Scientist: The target is an HPr family phosphocarrier protein from Coprococcus catus: MISAQVTIHTPHGLHLRPAGELAEEALKYRCRVSLAHGDKEISAKSLLGILSLCIRQDTEITVVCDGMDEQEALEGMVQFIEHL

The starting binder is a nanobody: QVQLQESGGGLVQAGGSLRLSCAASGRTISNYDMGWFRQAPGTEREFVAAIIKIEGKIYYADSVKGRFTISIDKAKNTVYLQMNSLKPEDTAVYYCAAVPVSRNEPNSVYWGQGTQVTVSS

Where do they meet?

Colleague: At the target's helical Leu47, Leu48, Gly49, Leu51 and Ser52, flanked by Ser46, the Lys40–Ser43 strand and the Leu16–Leu27 helix. Numbering is sequential along each chain, without an antibody scheme. All structures and outcomes here are computed rather than measured, so real binding may differ.

Scientist: Do binder mutations p.Asp33Asn, p.Glu55Thr, p.Tyr59Met and p.Arg103Pro undermine the starting design?

Colleague: Yes, they undermine predicted binding. Originally, Asp33, Tyr59 and Arg103 hydrogen-bond to target Ser46, Glu41 and Leu27 respectively, and Glu55 pairs with target Arg32. The mutant has no reliable pose, so blame is hard to assign.

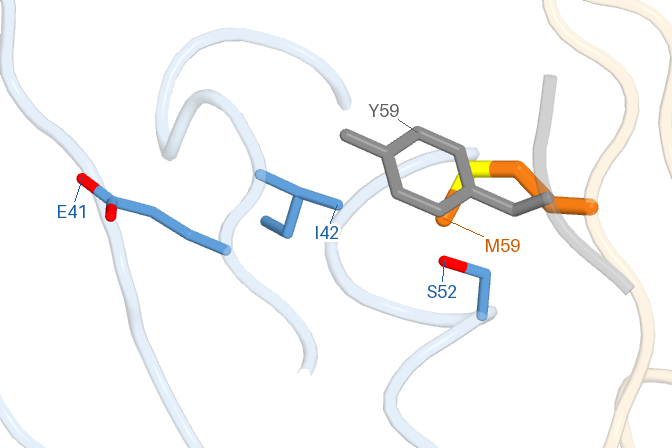
Binder p.Tyr59Met near target Glu41, Ile42 and Ser52, with old side chains gray, new ones orange and target residues blue. Here and below, any dashes link polar atoms that lie close in one sampled model; only those that persist from model to model count as bonds in the text.

Scientist: Do p.Ala97Asn and p.Arg103Lys weaken or strengthen the grip?

Colleague: They weaken the predicted grip, leaving the placement uncertain. Ala97 in CDR3 grazes target Leu48, where a larger, polar group may fit poorly, though Arg103's hydrogen bond is also at stake.

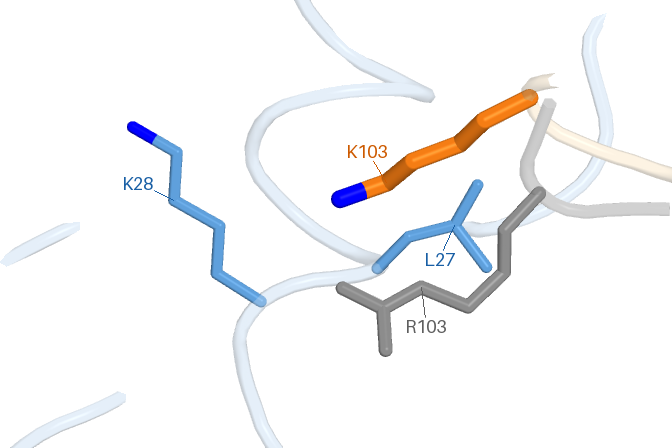
Binder p.Arg103Lys near target Leu27 and Lys28.

Scientist: Gain, loss or no change from p.Ile52Pro with p.Arg103Asn?

Colleague: A predicted loss, with no dependable pose. Ile52 in CDR2 rests against target Leu48 and Gly49, and proline might distort that fit.

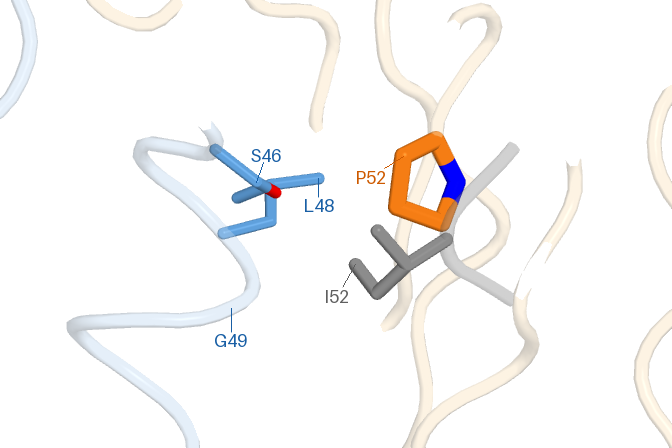
Binder p.Ile52Pro near target Ser46, Leu48 and Gly49.

Scientist: What is the expected affinity change for p.Asp33Ser, p.Ile52Leu, p.Glu55Asp and p.Asn107Ser?

Colleague: A decrease, and the docking is unresolved. Shorter side chains may miss target Ser46, Arg32 and Gly20, while leucine branches differently from isoleucine.

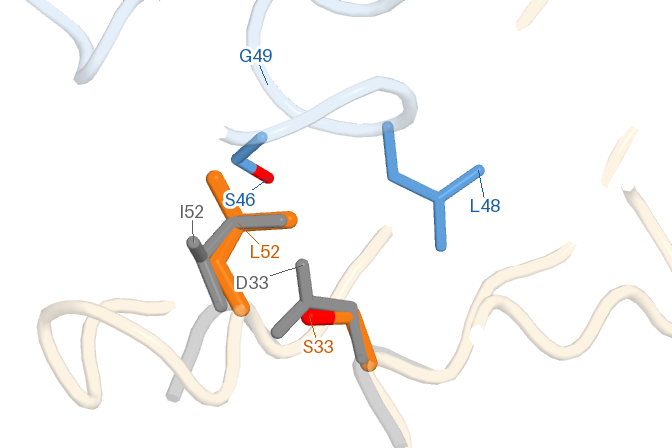
Binder p.Ile52Leu and p.Asp33Ser near target Ser46, Leu48 and Gly49.

Scientist: Characterise the outcome of p.Ala50Gly, p.Tyr59Phe, p.Arg103Glu and p.Pro106Asn.

Colleague: Essentially unchanged predicted binding. Phe59 still lies against target Ile42 and Ser52, but cannot hydrogen-bond to Glu41. Glu103 merely brushes target Leu27, positions 50 and 106 lose their faint contacts, and the framework releases target Lys40. Those hydrogen bonds appear dispensable.

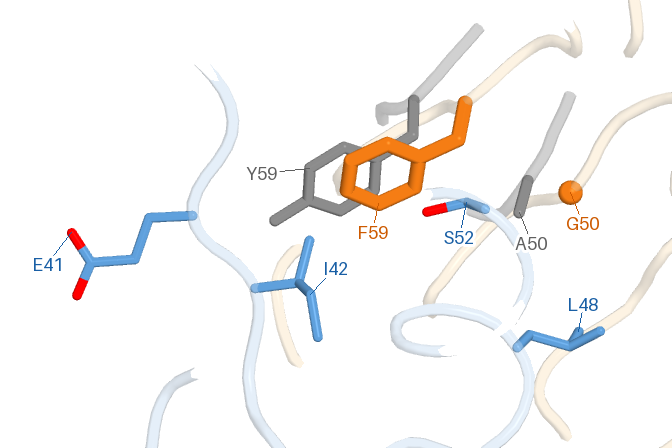
Binder p.Tyr59Phe and p.Ala50Gly near target Glu41, Ile42, Leu48 and Ser52.

Scientist: Do p.Ile52Tyr and p.Val99Pro undermine the running best?

Colleague: Yes, in the prediction, and no clear pose emerges. Both original residues touch target Leu48, with Val99 also meeting Leu47. A bulky ring or a constrained backbone could spoil that hydrophobic fit.

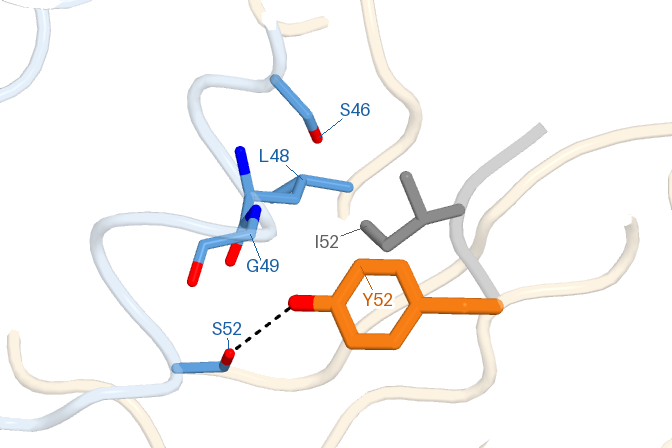
Binder p.Ile52Tyr near target Leu48, Gly49 and Ser52.

Scientist: Do p.Tyr59Arg and p.Arg103Ser loosen or tighten the grip?

Colleague: Neither, the modelled grip is about the same. Arginine reproduces tyrosine's packing and its hydrogen bond to the target's Glu41 backbone. Ser103 leaves target Leu27, again suggesting that contact is optional.

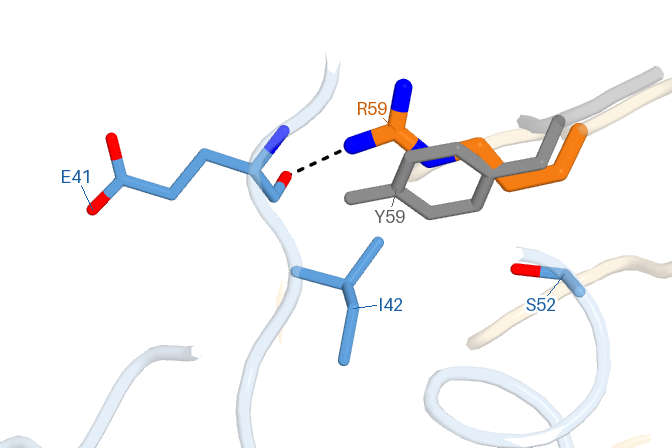
Binder p.Tyr59Arg near target Glu41, Ile42 and Ser52.

Scientist: Gain, loss or no change from p.Gly35Asp with p.Ile52Leu?

Colleague: A large predicted loss, without a trustworthy pose. Gly35 in CDR1 lies close to target Leu48, so aspartate may force a charge against a greasy surface. Ile52's packing could suffer too.

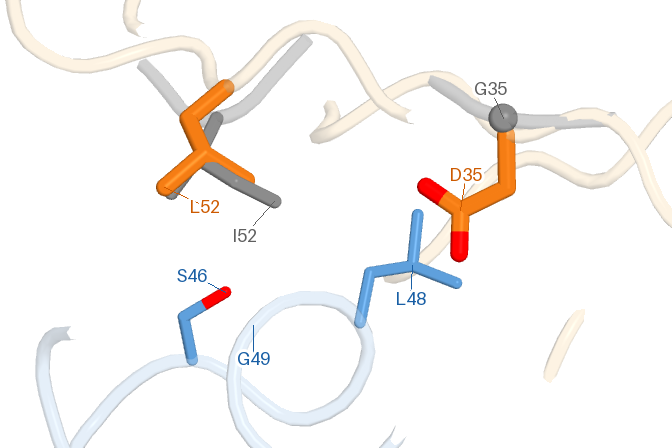
Binder p.Ile52Leu and p.Gly35Asp near target Ser46, Leu48 and Gly49.

Scientist: What affinity change is expected for p.Ile54Asn with p.Asn107His?

Colleague: None to speak of. Position 54 gives up light contact with target Ser43 and Lys45, while position 107 trades target Gly20 for Glu24.

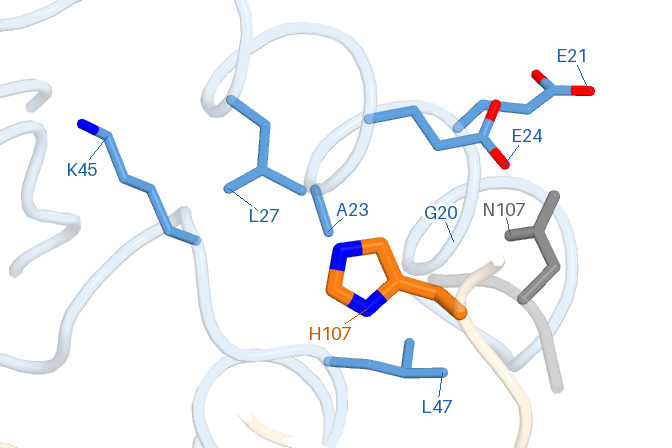
Binder p.Asn107His near target Gly20, Ala23 and Glu24.

Scientist: Characterise p.Met34Leu, p.Gly35Ala, p.Ala50Ile and p.Ile52Val together.

Colleague: Impaired predicted binding, with an uncertain placement. All these positions border target Leu48. Added bulk at 35 and 50 may crowd it, while valine shortens the reach of 52.

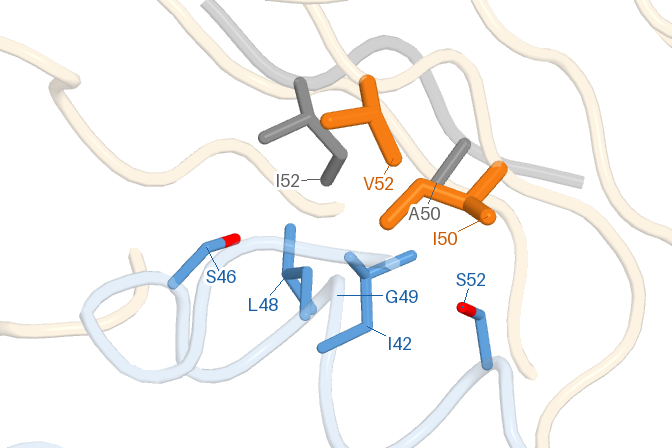
Binder p.Ile52Val and p.Ala50Ile near target Leu48, Gly49 and Ser52.

Scientist: Do p.Met34Val and p.Ile52Phe undermine the running best?

Colleague: Yes, predicted binding falls and the pose is unsettled. Met34 only skims target Leu48, so the change at 52 is more suspect. Shape seems to matter there, beyond hydrophobicity.

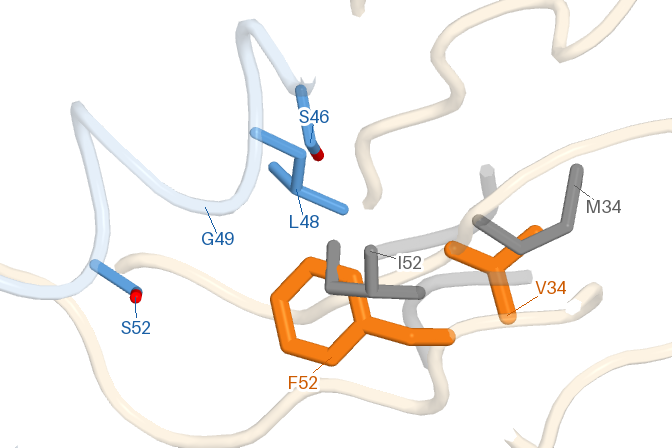
Binder p.Ile52Phe and p.Met34Val near target Leu48, Gly49 and Ser52.

Scientist: Do p.Met34Ile and p.Asn107Leu weaken or strengthen the grip?

Colleague: They strengthen the predicted grip, and this mutant replaces the start as the running best. Where Asn107 meets only target Gly20, leucine also covers Ala23, Glu24 and Leu47, plausibly burying more nonpolar surface. Ile34 still just grazes target Leu48, though its share is unknown. Binder Asp62 loses its salt bridge to target Lys40.

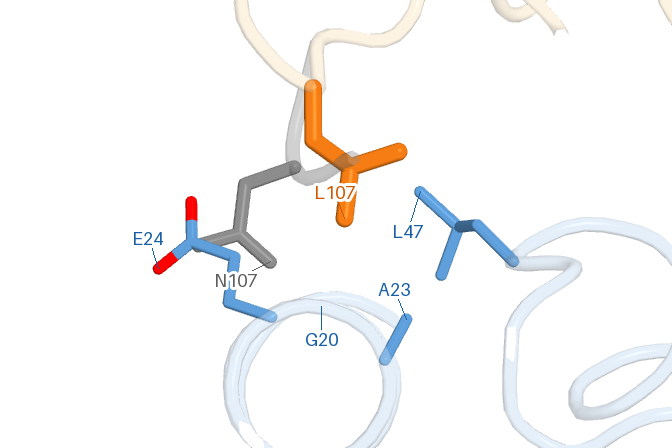
Binder p.Asn107Leu near target Gly20, Ala23, Glu24 and Leu47.

Scientist: Gain, loss or no change from p.Tyr59Phe with p.Ala97Lys?

Colleague: A large predicted loss, with no convincing pose. Phe59 is tolerated in an earlier mutant, which points toward Lys97, a long, charged side chain beside target Leu48.

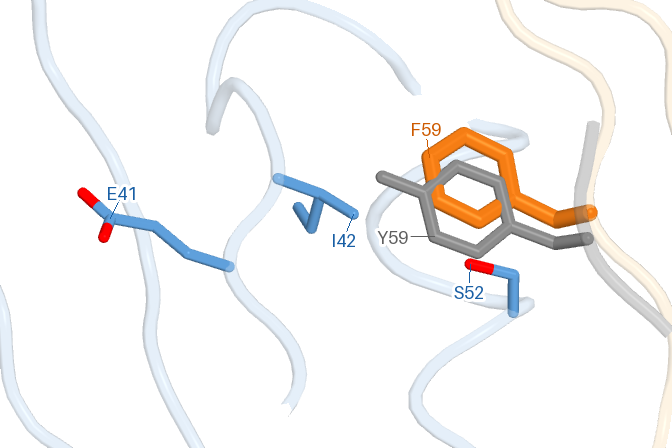
Binder p.Tyr59Phe near target Glu41, Ile42 and Ser52.

Scientist: What is the expected affinity change for p.Ile54Thr, p.Tyr59Asp, p.Arg103Lys and p.Leu107Ile?

Colleague: Hardly any, so the running best stays. Asp59 trades target Glu41 and Ile42 for a Lys40 salt bridge and a Ser52 hydrogen bond. Ile107 keeps most of leucine's packing, while Thr54 and Lys103 let go of target Lys45 and Leu27.

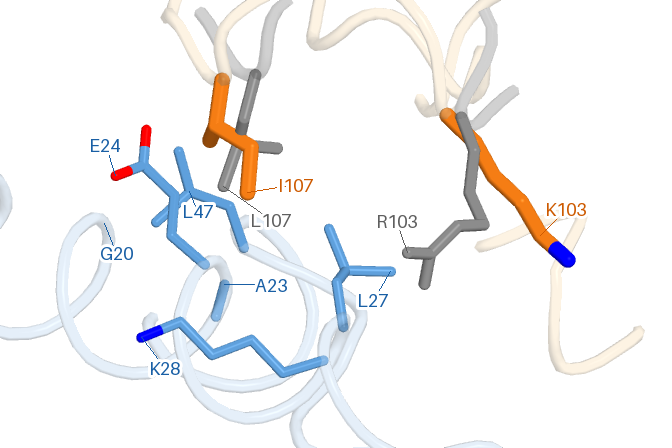
Binder p.Leu107Ile and p.Arg103Lys near target Ala23, Glu24, Leu27 and Leu47.

Scientist: Characterise p.Ile52Leu, p.Glu55Arg, p.Tyr59Asp and p.Leu107Ile together.

Colleague: Greatly impaired predicted binding, and no firm placement. Asp59 and Ile107 are tolerated in the previous mutant, so suspicion falls on Leu52 and on the charge reversal at 55, where glutamate contacts target Ile42 and Ser43.

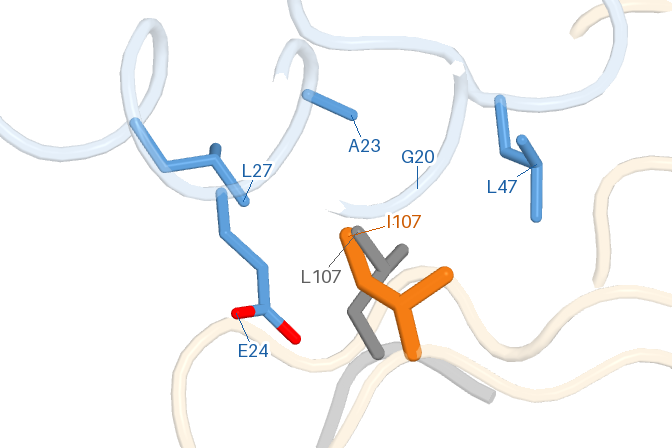
Binder p.Leu107Ile near target Ala23, Glu24 and Leu47.

Scientist: Do p.Asp33Glu and p.Tyr59Ser undermine the running best?

Colleague: No, they build on its predicted binding, and both carry forward. Glu33 keeps aspartate's contacts with target Ser46 and Leu48. Ser59 withdraws from the target strand, but binder Lys57 takes over the Glu41 hydrogen bond, and Glu55 pairs with target Arg32 again. These exchanges don't clearly explain the gain.

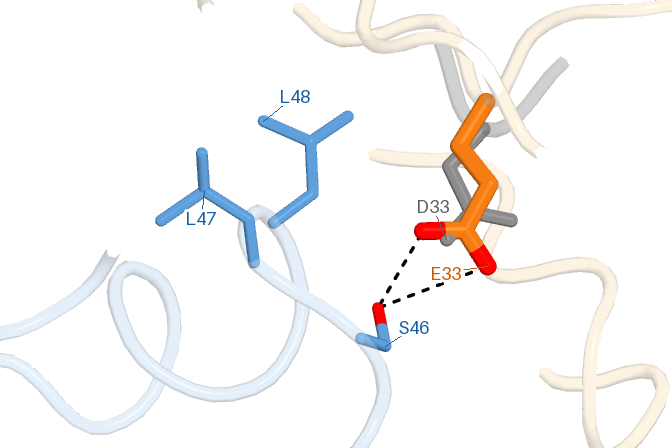
Binder p.Asp33Glu near target Ser46, Leu47 and Leu48.

Scientist: Do p.Ser30Arg, p.Ser59Arg, p.Glu105Arg and p.Val109Ile loosen or tighten the grip?

Colleague: They tighten the modelled grip, giving a new running best. Arg59 reaches target Ile42, Ser52 and the Glu41 backbone, and binder Ile52 regains contact with target Leu48. Arg105 brushes the target's acidic Glu24, Ile109 keeps target Leu47 but loses Leu16, and Arg30 makes no lasting contact. No mutation can take sole credit.

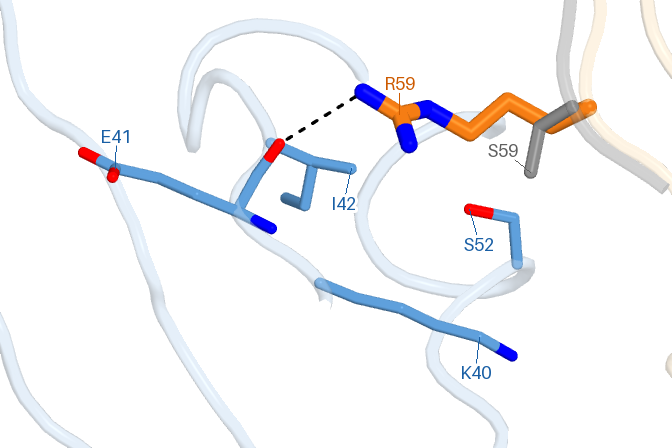
Binder p.Ser59Arg near target Lys40, Glu41, Ile42 and Ser52.

Scientist: Gain, loss or no change from p.Glu33Asp, p.Arg59Tyr, p.Leu107Asn and p.Ile109Val?

Colleague: A large predicted loss, so these returns to starting residues are dropped. Asp33 still bonds to target Ser46, but Tyr59 misses target Glu41. Asn107 retreats from target Ala23 and Glu24 to Gly20, and Val109 only skims target Leu47 and Leu16. Thinner hydrophobic packing may explain much of it.

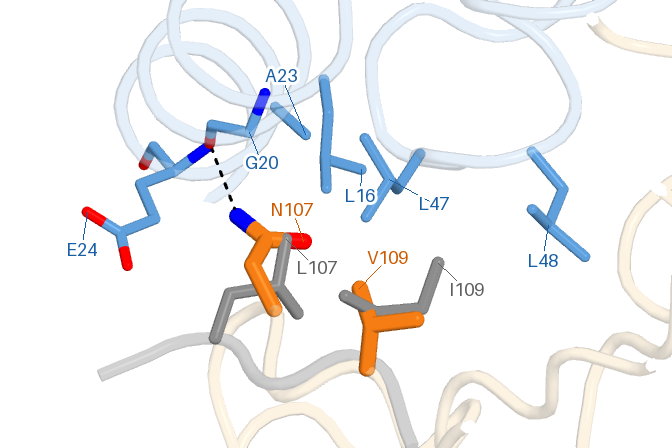
Binder p.Leu107Asn and p.Ile109Val near target Gly20, Ala23, Glu24 and Leu47.

Scientist: Which design is best overall?

Colleague: The one with p.Ser30Arg, p.Asp33Glu, p.Met34Ile, p.Tyr59Arg, p.Glu105Arg, p.Asn107Leu and p.Val109Ile, confidently placed and predicted to bind far better than the start: QVQLQESGGGLVQAGGSLRLSCAASGRTIRNYEIGWFRQAPGTEREFVAAIIKIEGKIRYADSVKGRFTISIDKAKNTVYLQMNSLKPEDTAVYYCAAVPVSRNRPLSIYWGQGTQVTVSS

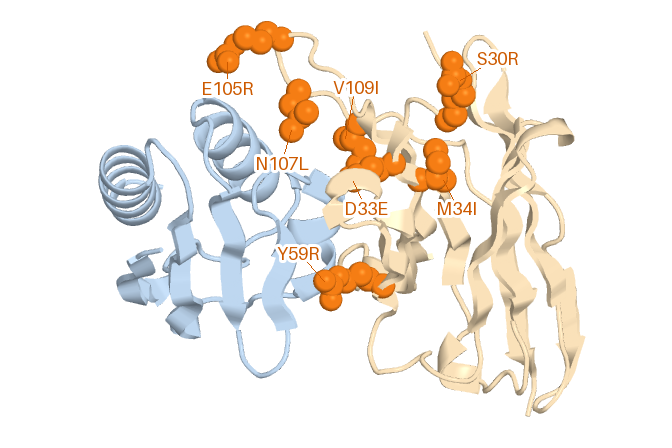
The final complex, with the target pale blue, the binder pale orange and side chains that differ from the start as orange spheres.

Scientist: What does this target want from a binder?

Colleague: The predictions favor a snug hydrophobic cover for target Leu47, Leu48 and Leu51, supplied by binder Phe37, Phe47, Ile52, Val99 and Ile109. They favor leucine or isoleucine at 107, against target Ala23 and Glu24, and an acidic residue at 33 to hydrogen-bond with target Ser46. Binder Glu55 and Arg59 suit the target's strand, although 59 accepts varied chemistry and 103 appears dispensable.

They disfavor larger polar or charged side chains at 35 and 97, beside target Leu48, and any tested replacement of Ile52. Those mutations always come with others, so the warnings remain inferences.